Engineer: The target is the HigA family addiction module antidote protein: MTTIQGVDPKMIANNLEPAFPTHPGVILKEEIEYRGISQCKLAEQMGIAYSALNEILNGRRPLTEKTALLFEAALGVEVEPLLSLQTRFNIRKMREDVLFQERLNSIRVVYHVNK

The starting nanobody, numbered sequentially along its chain, is: EVQLVESGGGLVQAGDSLRLSCTASGRTVSSHPTAWFRQAPGKEREFVSVIRLRLGRTDYADSVRGRFSISADSAKNTVYLQMNSLKPEDTAVYYCAVRESLLLRGAGEEGGYDHWGQGTQVTVSS

Co-folded model of the target and the binder:
Amino acid sequence: MTTIQGVDPKMIANNLEPAFPTHPGVILKEEIEYRGISQCKLAEQMGIAYSALNEILNGRRPLTEKTALLFEAALGVEVEPLLSLQTRFNIRKMREDVLFQERLNSIRVVYHVNK
Amino acid sequence: EVQLVESGGGLVQAGDSLRLSCTASGRTVSSHPTAWFRQAPGKEREFVSVIRLRLGRTDYADSVRGRFSISADSAKNTVYLQMNSLKPEDTAVYYCAVRESLLLRGAGEEGGYDHWGQGTQVTVSS
Repeated sequence: MTTIQGVDPKMIANNLEPAFPTHPGVILKEEIEYRGISQCKLAEQMGIAYSALNEILNGRRPLTEKTALLFEAALGVEVEPLLSLQTRFNIRKMREDVLFQERLNSIRVVYHVNK
Repeated sequence: EVQLVESGGGLVQAGDSLRLSCTASGRTVSSHPTAWFRQAPGKEREFVSVIRLRLGRTDYADSVRGRFSISADSAKNTVYLQMNSLKPEDTAVYYCAVRESLLLRGAGEEGGYDHWGQGTQVTVSS
């Protein structure tokens, strides 16, 4: 409706939504590689199994609040943006699940508006 | 290899608007935190705003919140700073900066940014 004067509509803050949310573990993996940190040593420092760390970093295991706090302590990263991204990834994954979407559509059809 | 080119600065009157642009090469604004800083004559460089597209986050210094808006066009690899309701206190050289680290604590700290543009002058007369 109203546009901000002198601002292209695609420059408005709502254009922050990516087309495909990245699993936060993938971003953490890239950061770890940038810093030259061994996954094995990081897992030891965090007190978690190497396989669990590896699964998170490859997007096969969700980042939880507990594990996000461990990453914060080990790497100095912000917890909240990573957890928010995990939530957005999870929602997108569910929206692409054909069987689950069929279930949601069945629920929506049950409730009809009055004519 | 990484280059940042700011543009859009100029002389305006208090209450006017300006839009600054920062076009990057060698790094993508879709992946890397990209920020605006400014430096008034005789003062230290200060944080203005940051966009972290990959995290879906933006942030602003308190002095500009509500007046300035940061945005990006990933196709042009360009970040914009829309500056509305300009005040004489906003007079400064505005710098674009990009950070190699994808995960950013202390987004307002200039020491965390690895590449800087040459700056564009904004002058706001009363």

Analyst: All structures and binding outcomes here are computed, with none tested by experiment.

Engineer: The first round makes Thr58→Ser in the binder's CDR2, with Leu102→Asp and Leu104→Glu in CDR3. Only Leu102 has steady contacts, lying against target Ile27 and Glu30 and hydrogen-bonding through its backbone to Glu31. Is binding tighter or looser?

Analyst: Tighter, as predicted, so this becomes the working design. The binder shifts: Asp102 grazes target Ile27, Glu104 grazes target Glu31 and Tyr34, and binder Arg105 stops packing against target Glu72. These contacts don't explain the gain, and no single substitution can be credited.

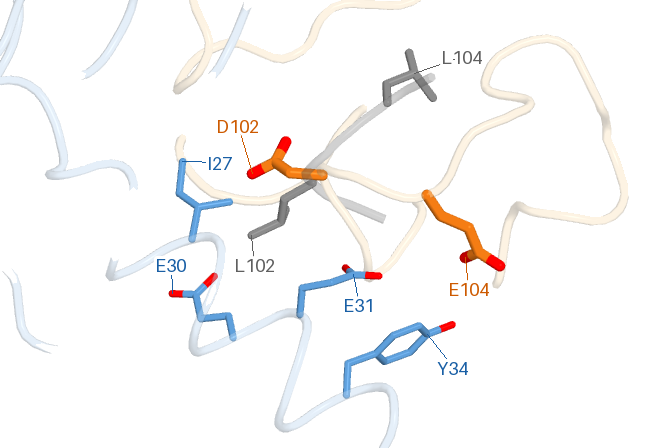
Leu102→Asp and Leu104→Glu, with old side chains gray, new ones orange, and target Ile27, Glu30, Glu31 and Tyr34 blue. These views use one predicted model apiece and draw its polar contacts as dashes; a bond that most other predictions lack is treated as absent in the text.

Engineer: In CDR2, Arg54 rests on target Ile27 and forms a salt bridge with Glu30, while Arg57 pairs with target Glu80 and rests on Pro81. What is the net effect of Arg54→Met with Arg57→Lys?

Analyst: A large predicted loss, with no reliable placement of the binder. Methionine cannot keep the Glu30 salt bridge, a plausible cause, though the lysine may contribute.

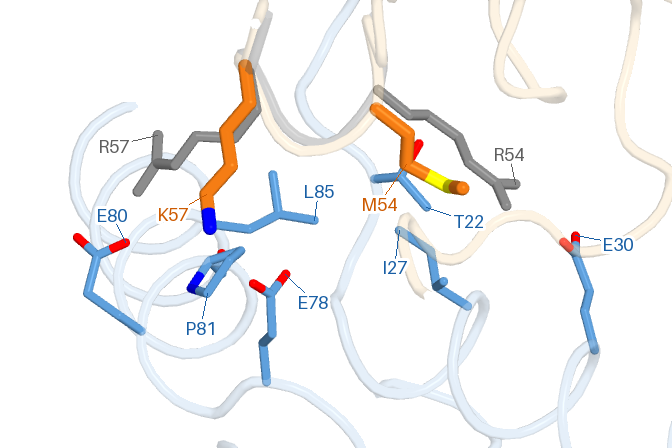
Arg54→Met and Arg57→Lys overlaid on the earlier pose, near target Ile27, Glu30, Glu80 and Pro81.

Engineer: Do Asp102→Leu and Asp114→Lys in CDR3 make the binder less effective? Asp102 only brushes target Ile27, and Asp114 has no lasting contact.

Analyst: No, it is predicted to be more effective, and both join the working design. In a shifted pose, Leu102 again packs against target Ile27 and bonds through its backbone to Glu31. Lys114 finds no steady partner, and binder Arg105 loses its hydrogen bond to target Gly76. Leucine probably suits the nonpolar Ile27, and shedding negative charge may suit this acidic site, but the effects aren't separated.

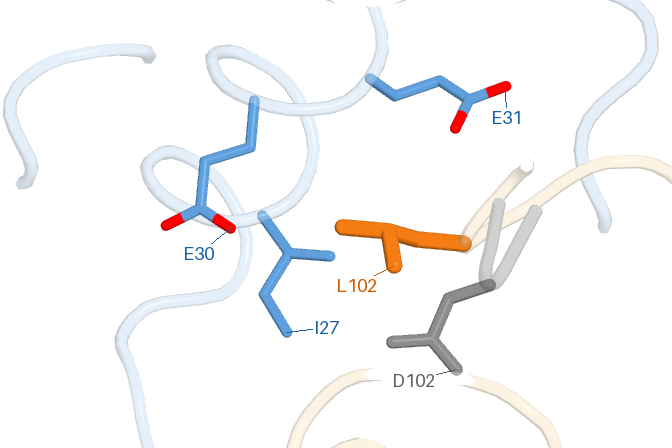
Asp102→Leu beside target Ile27, Glu30 and Glu31.

Engineer: Binder Ser31, in CDR1, makes no consistent contact. Is Ser31→Asn an improvement or a regression?

Analyst: A predicted regression, so serine stays. Asparagine makes no consistent contact either, yet binder Leu102 loses its backbone bond to target Glu31, suggesting an indirect effect on CDR3.

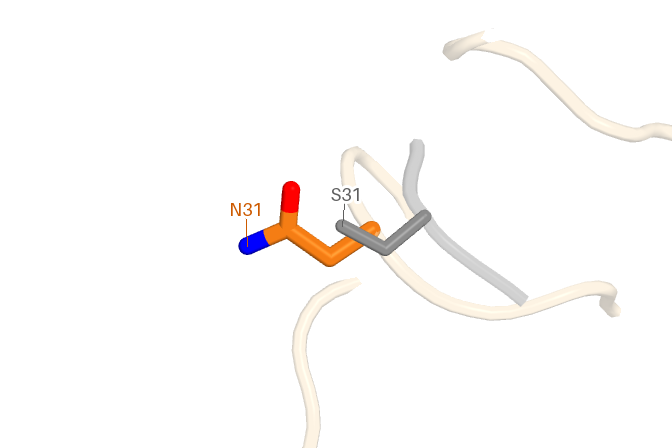
Binder Ser31→Asn, with no target residue near enough to draw.

Engineer: Binder Ser58 also lacks a steady partner. True or false: Ser58→Ile would favor binding.

Analyst: False; predicted binding is about the same, and serine is kept. Isoleucine reaches target Asn15, but that contact apparently adds little.

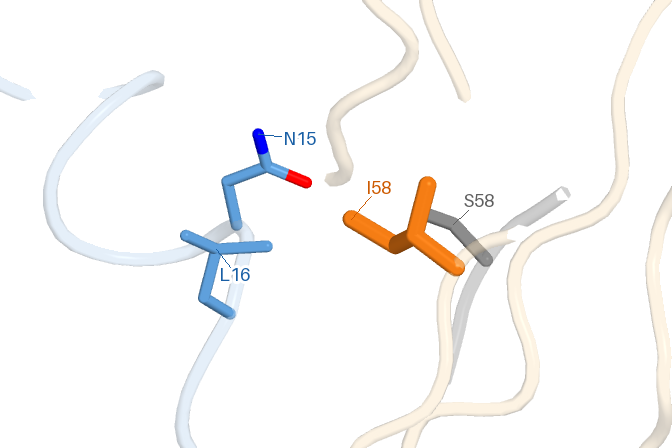
Ser58→Ile beside target Asn15 and Leu16.

Engineer: In CDR3, Glu100 leans on target Tyr34. Binder Leu103 nestles among target Ile27, Leu28, Glu31, Val77 and Leu82, its backbone bonding to Glu31. Do Glu100→Trp and Leu103→Tyr tighten or loosen binding?

Analyst: They are expected to loosen it greatly, and no dependable pose emerges. Tyrosine may fit poorly in leucine's largely hydrophobic pocket, though the bulky tryptophan could also be responsible.

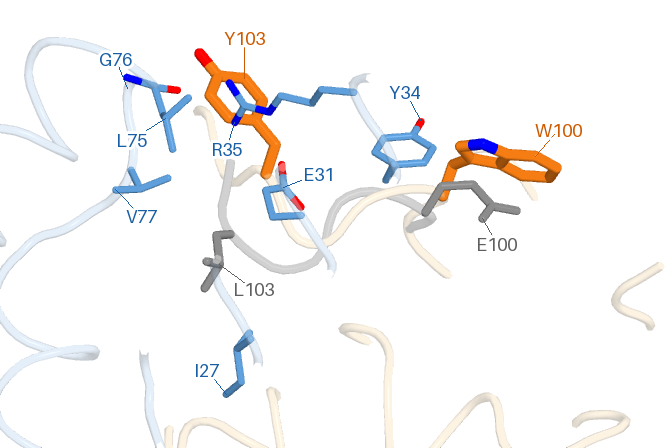
Leu103→Tyr and Glu100→Trp overlaid on the earlier pose, near target Ile27, Glu31, Tyr34 and Val77.

Engineer: Ala107 in CDR3 has no stable contact. What does Ala107→Leu do overall?

Analyst: It gives a net gain in computed binding and enters the working design. Leu107 has no stable contact itself, but binder Leu102 now meets target Glu30, and binder Arg105 regains its bond to the target's Gly76 backbone. The leucine may help by settling the loop.

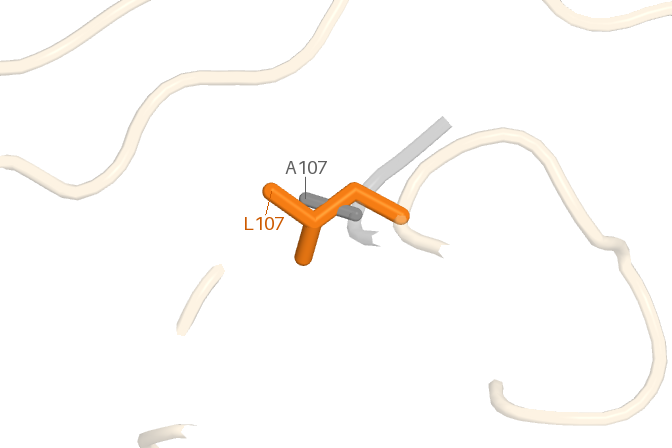
Ala107→Leu, with no target residue close enough to show.

Engineer: Binder Arg57 now just rests on target Pro81, Glu104 skims target Glu31 and Arg35, and Lys114 skims target Tyr34. Do Arg57→Ser, Glu104→Leu and Lys114→Asp make the binder less effective?

Analyst: Yes, far less, by prediction. The pose moves and Ser57 has no steady contact, while Leu104 and Asp114 keep the same faint ones. Binder Arg105 gains packing against target Glu72 but loses its Gly76 bond. Lost Pro81 packing and a more negative binder could both matter.

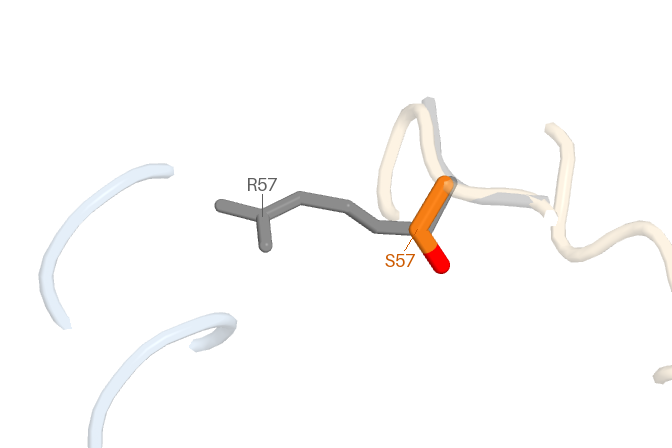
Arg57→Ser, with the old binder overlaid on the new pose and no target residue near enough to draw.

Engineer: Binder Leu103 still occupies its pocket and bonds to target Glu31. True or false: Leu103→Pro alone would favor binding.

Analyst: False; it is predicted to disfavor binding strongly, leaving the pose uncertain. Proline lacks both a backbone NH and leucine's reach, so it probably compromises the hydrogen bond and the packing.

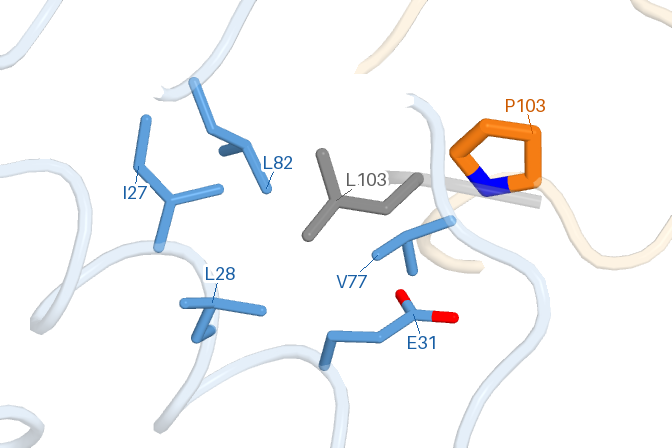
Leu103→Pro overlaid on the earlier pose, among target Ile27, Leu28, Glu31, Val77 and Leu82.

Engineer: Arg54→Glu replaces the binder's arginine at target Ile27 and Glu30. Tighter or looser?

Analyst: Much looser in the prediction, with no trustworthy pose. Reversing the charge likely turns attraction to Glu30 into repulsion.

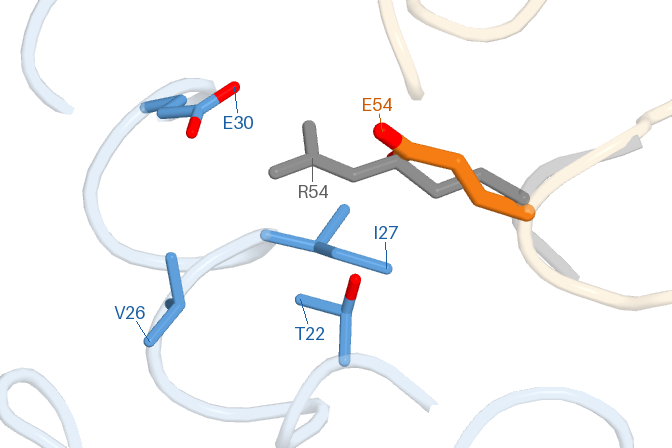
Arg54→Glu overlaid on the earlier pose, near target Thr22, Val26, Ile27 and Glu30.

Engineer: Arg52 in CDR2 forms a salt bridge with target Glu78. What is the net effect of Arg52→Trp?

Analyst: A large loss in computed binding, and the binder cannot be placed reliably. Neutral, bulky tryptophan presumably cannot make up for the ion pair.

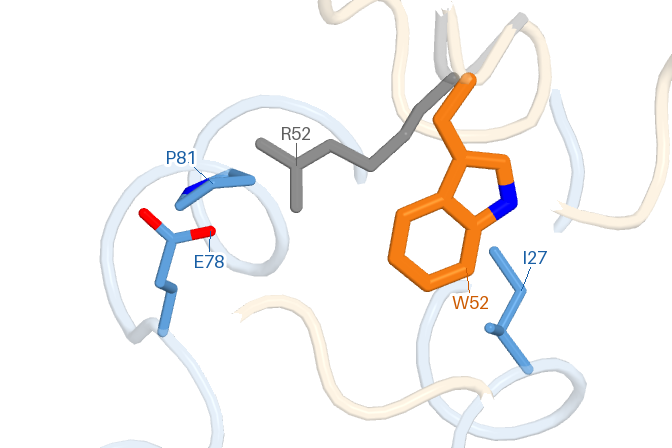
Arg52→Trp overlaid on the earlier pose, near target Ile27, Glu78 and Pro81.

Engineer: Arg54→Phe changes the partner of target Ile27 and Glu30, and Leu103→Met changes the pocket residue. Is the binder less effective with both?

Analyst: Yes, it is modelled as far less effective, without a convincing pose. Phenylalanine, like methionine and glutamate at binder position 54, lacks the positive charge that Glu30 seems to require. Whether Met103 alone is tolerated remains unknown.

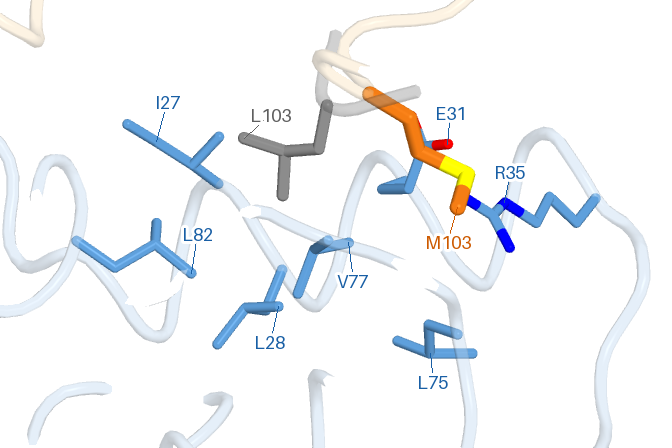
Leu103→Met overlaid on the earlier pose, among target Ile27, Leu28, Glu31, Val77 and Leu82.

Engineer: With binder Arg57 on target Pro81, and Glu104 brushing target Glu31 and Arg35, is Arg57→Thr plus Glu104→Leu an improvement or a regression?

Analyst: A predicted regression. Leu104 settles against target Arg35, but Thr57 hardly reaches target Pro81. As the pose shifts, binder Leu102 loses its packing against target Glu30, and Arg105 its bond to target Gly76. Shortening residue 57 may be the cost, but both the serine and threonine variants also carry Leu104.

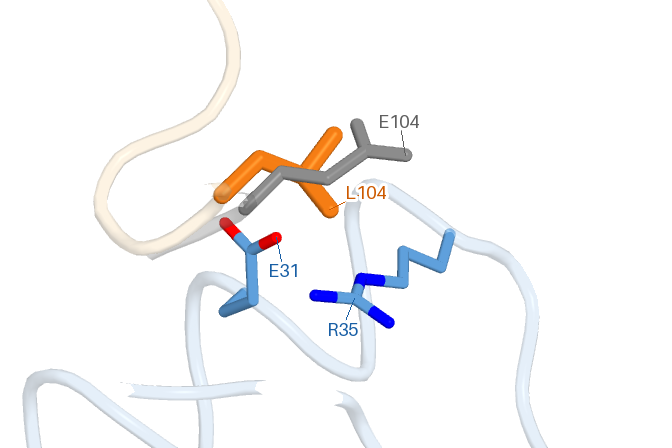
Glu104→Leu beside target Glu31 and Arg35.

Engineer: Binder Arg52 pairs with target Glu78, and Lys114 grazes target Tyr34. True or false: Arg52→Trp with Lys114→Asp would favor binding.

Analyst: False; expected binding falls sharply. In an altered pose, Trp52 lies on target Ile27 and Asp114 has no steady contact. Binder Leu55 and Ser71 pick up target Leu85 and Met11, respectively, while Arg57 leaves target Pro81 and Arg105 loses its bond to target Gly76. The added packing apparently cannot replace the salt bridge, consistent with Arg52→Trp alone.

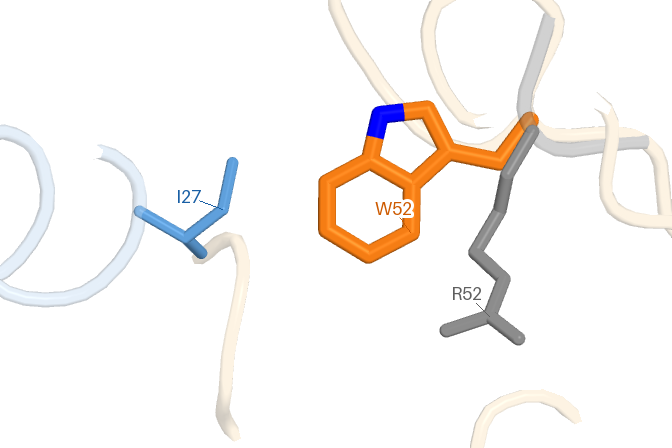
Arg52→Trp near target Ile27, with the old binder overlaid on the new pose.

Engineer: In CDR3, Ser101 hydrogen-bonds to target Glu31 and touches Tyr34. Binder Arg105 pairs with target Glu72, bonds to the Gly76 backbone and lies against Glu78. Do Ser101→Gly and Arg105→Trp tighten or loosen binding?

Analyst: They loosen predicted binding greatly. The binder shifts, Gly101 only skims target Glu31 and Tyr34, and Trp105 keeps just the packing against target Glu78. The missing polar interactions probably explain this, though neither substitution is isolated.

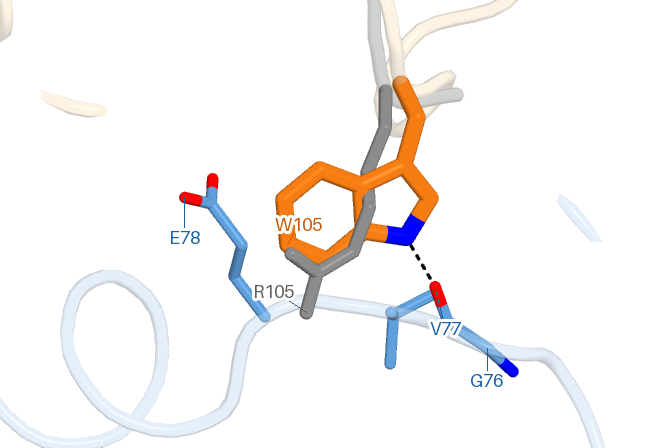
Arg105→Trp near target Gly76, Val77 and Glu78, with the old binder overlaid on the new pose.

Engineer: Which design is best overall?

Analyst: The working design carrying Thr58→Ser, Leu104→Glu, Ala107→Leu and Asp114→Lys, with Leu102 restored. It is predicted to bind far better than the start, with a confidently modelled interface: EVQLVESGGGLVQAGDSLRLSCTASGRTVSSHPTAWFRQAPGKEREFVSVIRLRLGRSDYADSVRGRFSISADSAKNTVYLQMNSLKPEDTAVYYCAVRESLLERGLGEEGGYKHWGQGTQVTVSS

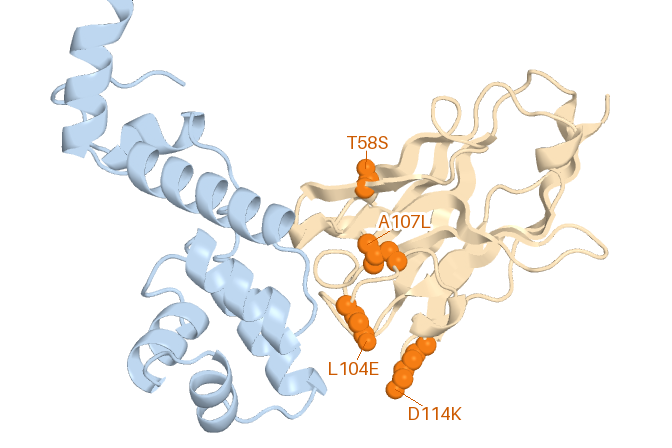
The whole final complex, with the target pale blue, the binder pale orange and side chains that differ from the start as orange spheres.

Engineer: What does this target want from a binder?

Analyst: The predictions favor positive charges around a hydrophobic center. Binder Arg52, Arg54 and Arg105 pair with target Glu78, Glu30 and Glu72, respectively. Binder Leu102 covers target Ile27, and Leu103 fills the pocket lined by target Ile27, Leu28, Val77 and Leu82. Both leucine backbones and the small, polar Ser101 hydrogen-bond to target Glu31. In CDR2, the long Arg57 rests on target Pro81, and the Leu55 backbone bonds to target Arg88.

The predictions disfavor neutral or acidic replacements for the salt-bridging arginines, and proline at binder position 103. Variants that shorten Arg57, put tyrosine or methionine at 103, or remove the Ser101 hydroxyl also fare poorly, though always alongside other substitutions. Positions without direct contacts deserve care too, since leucine at binder position 107 is favored and asparagine at 31 is not.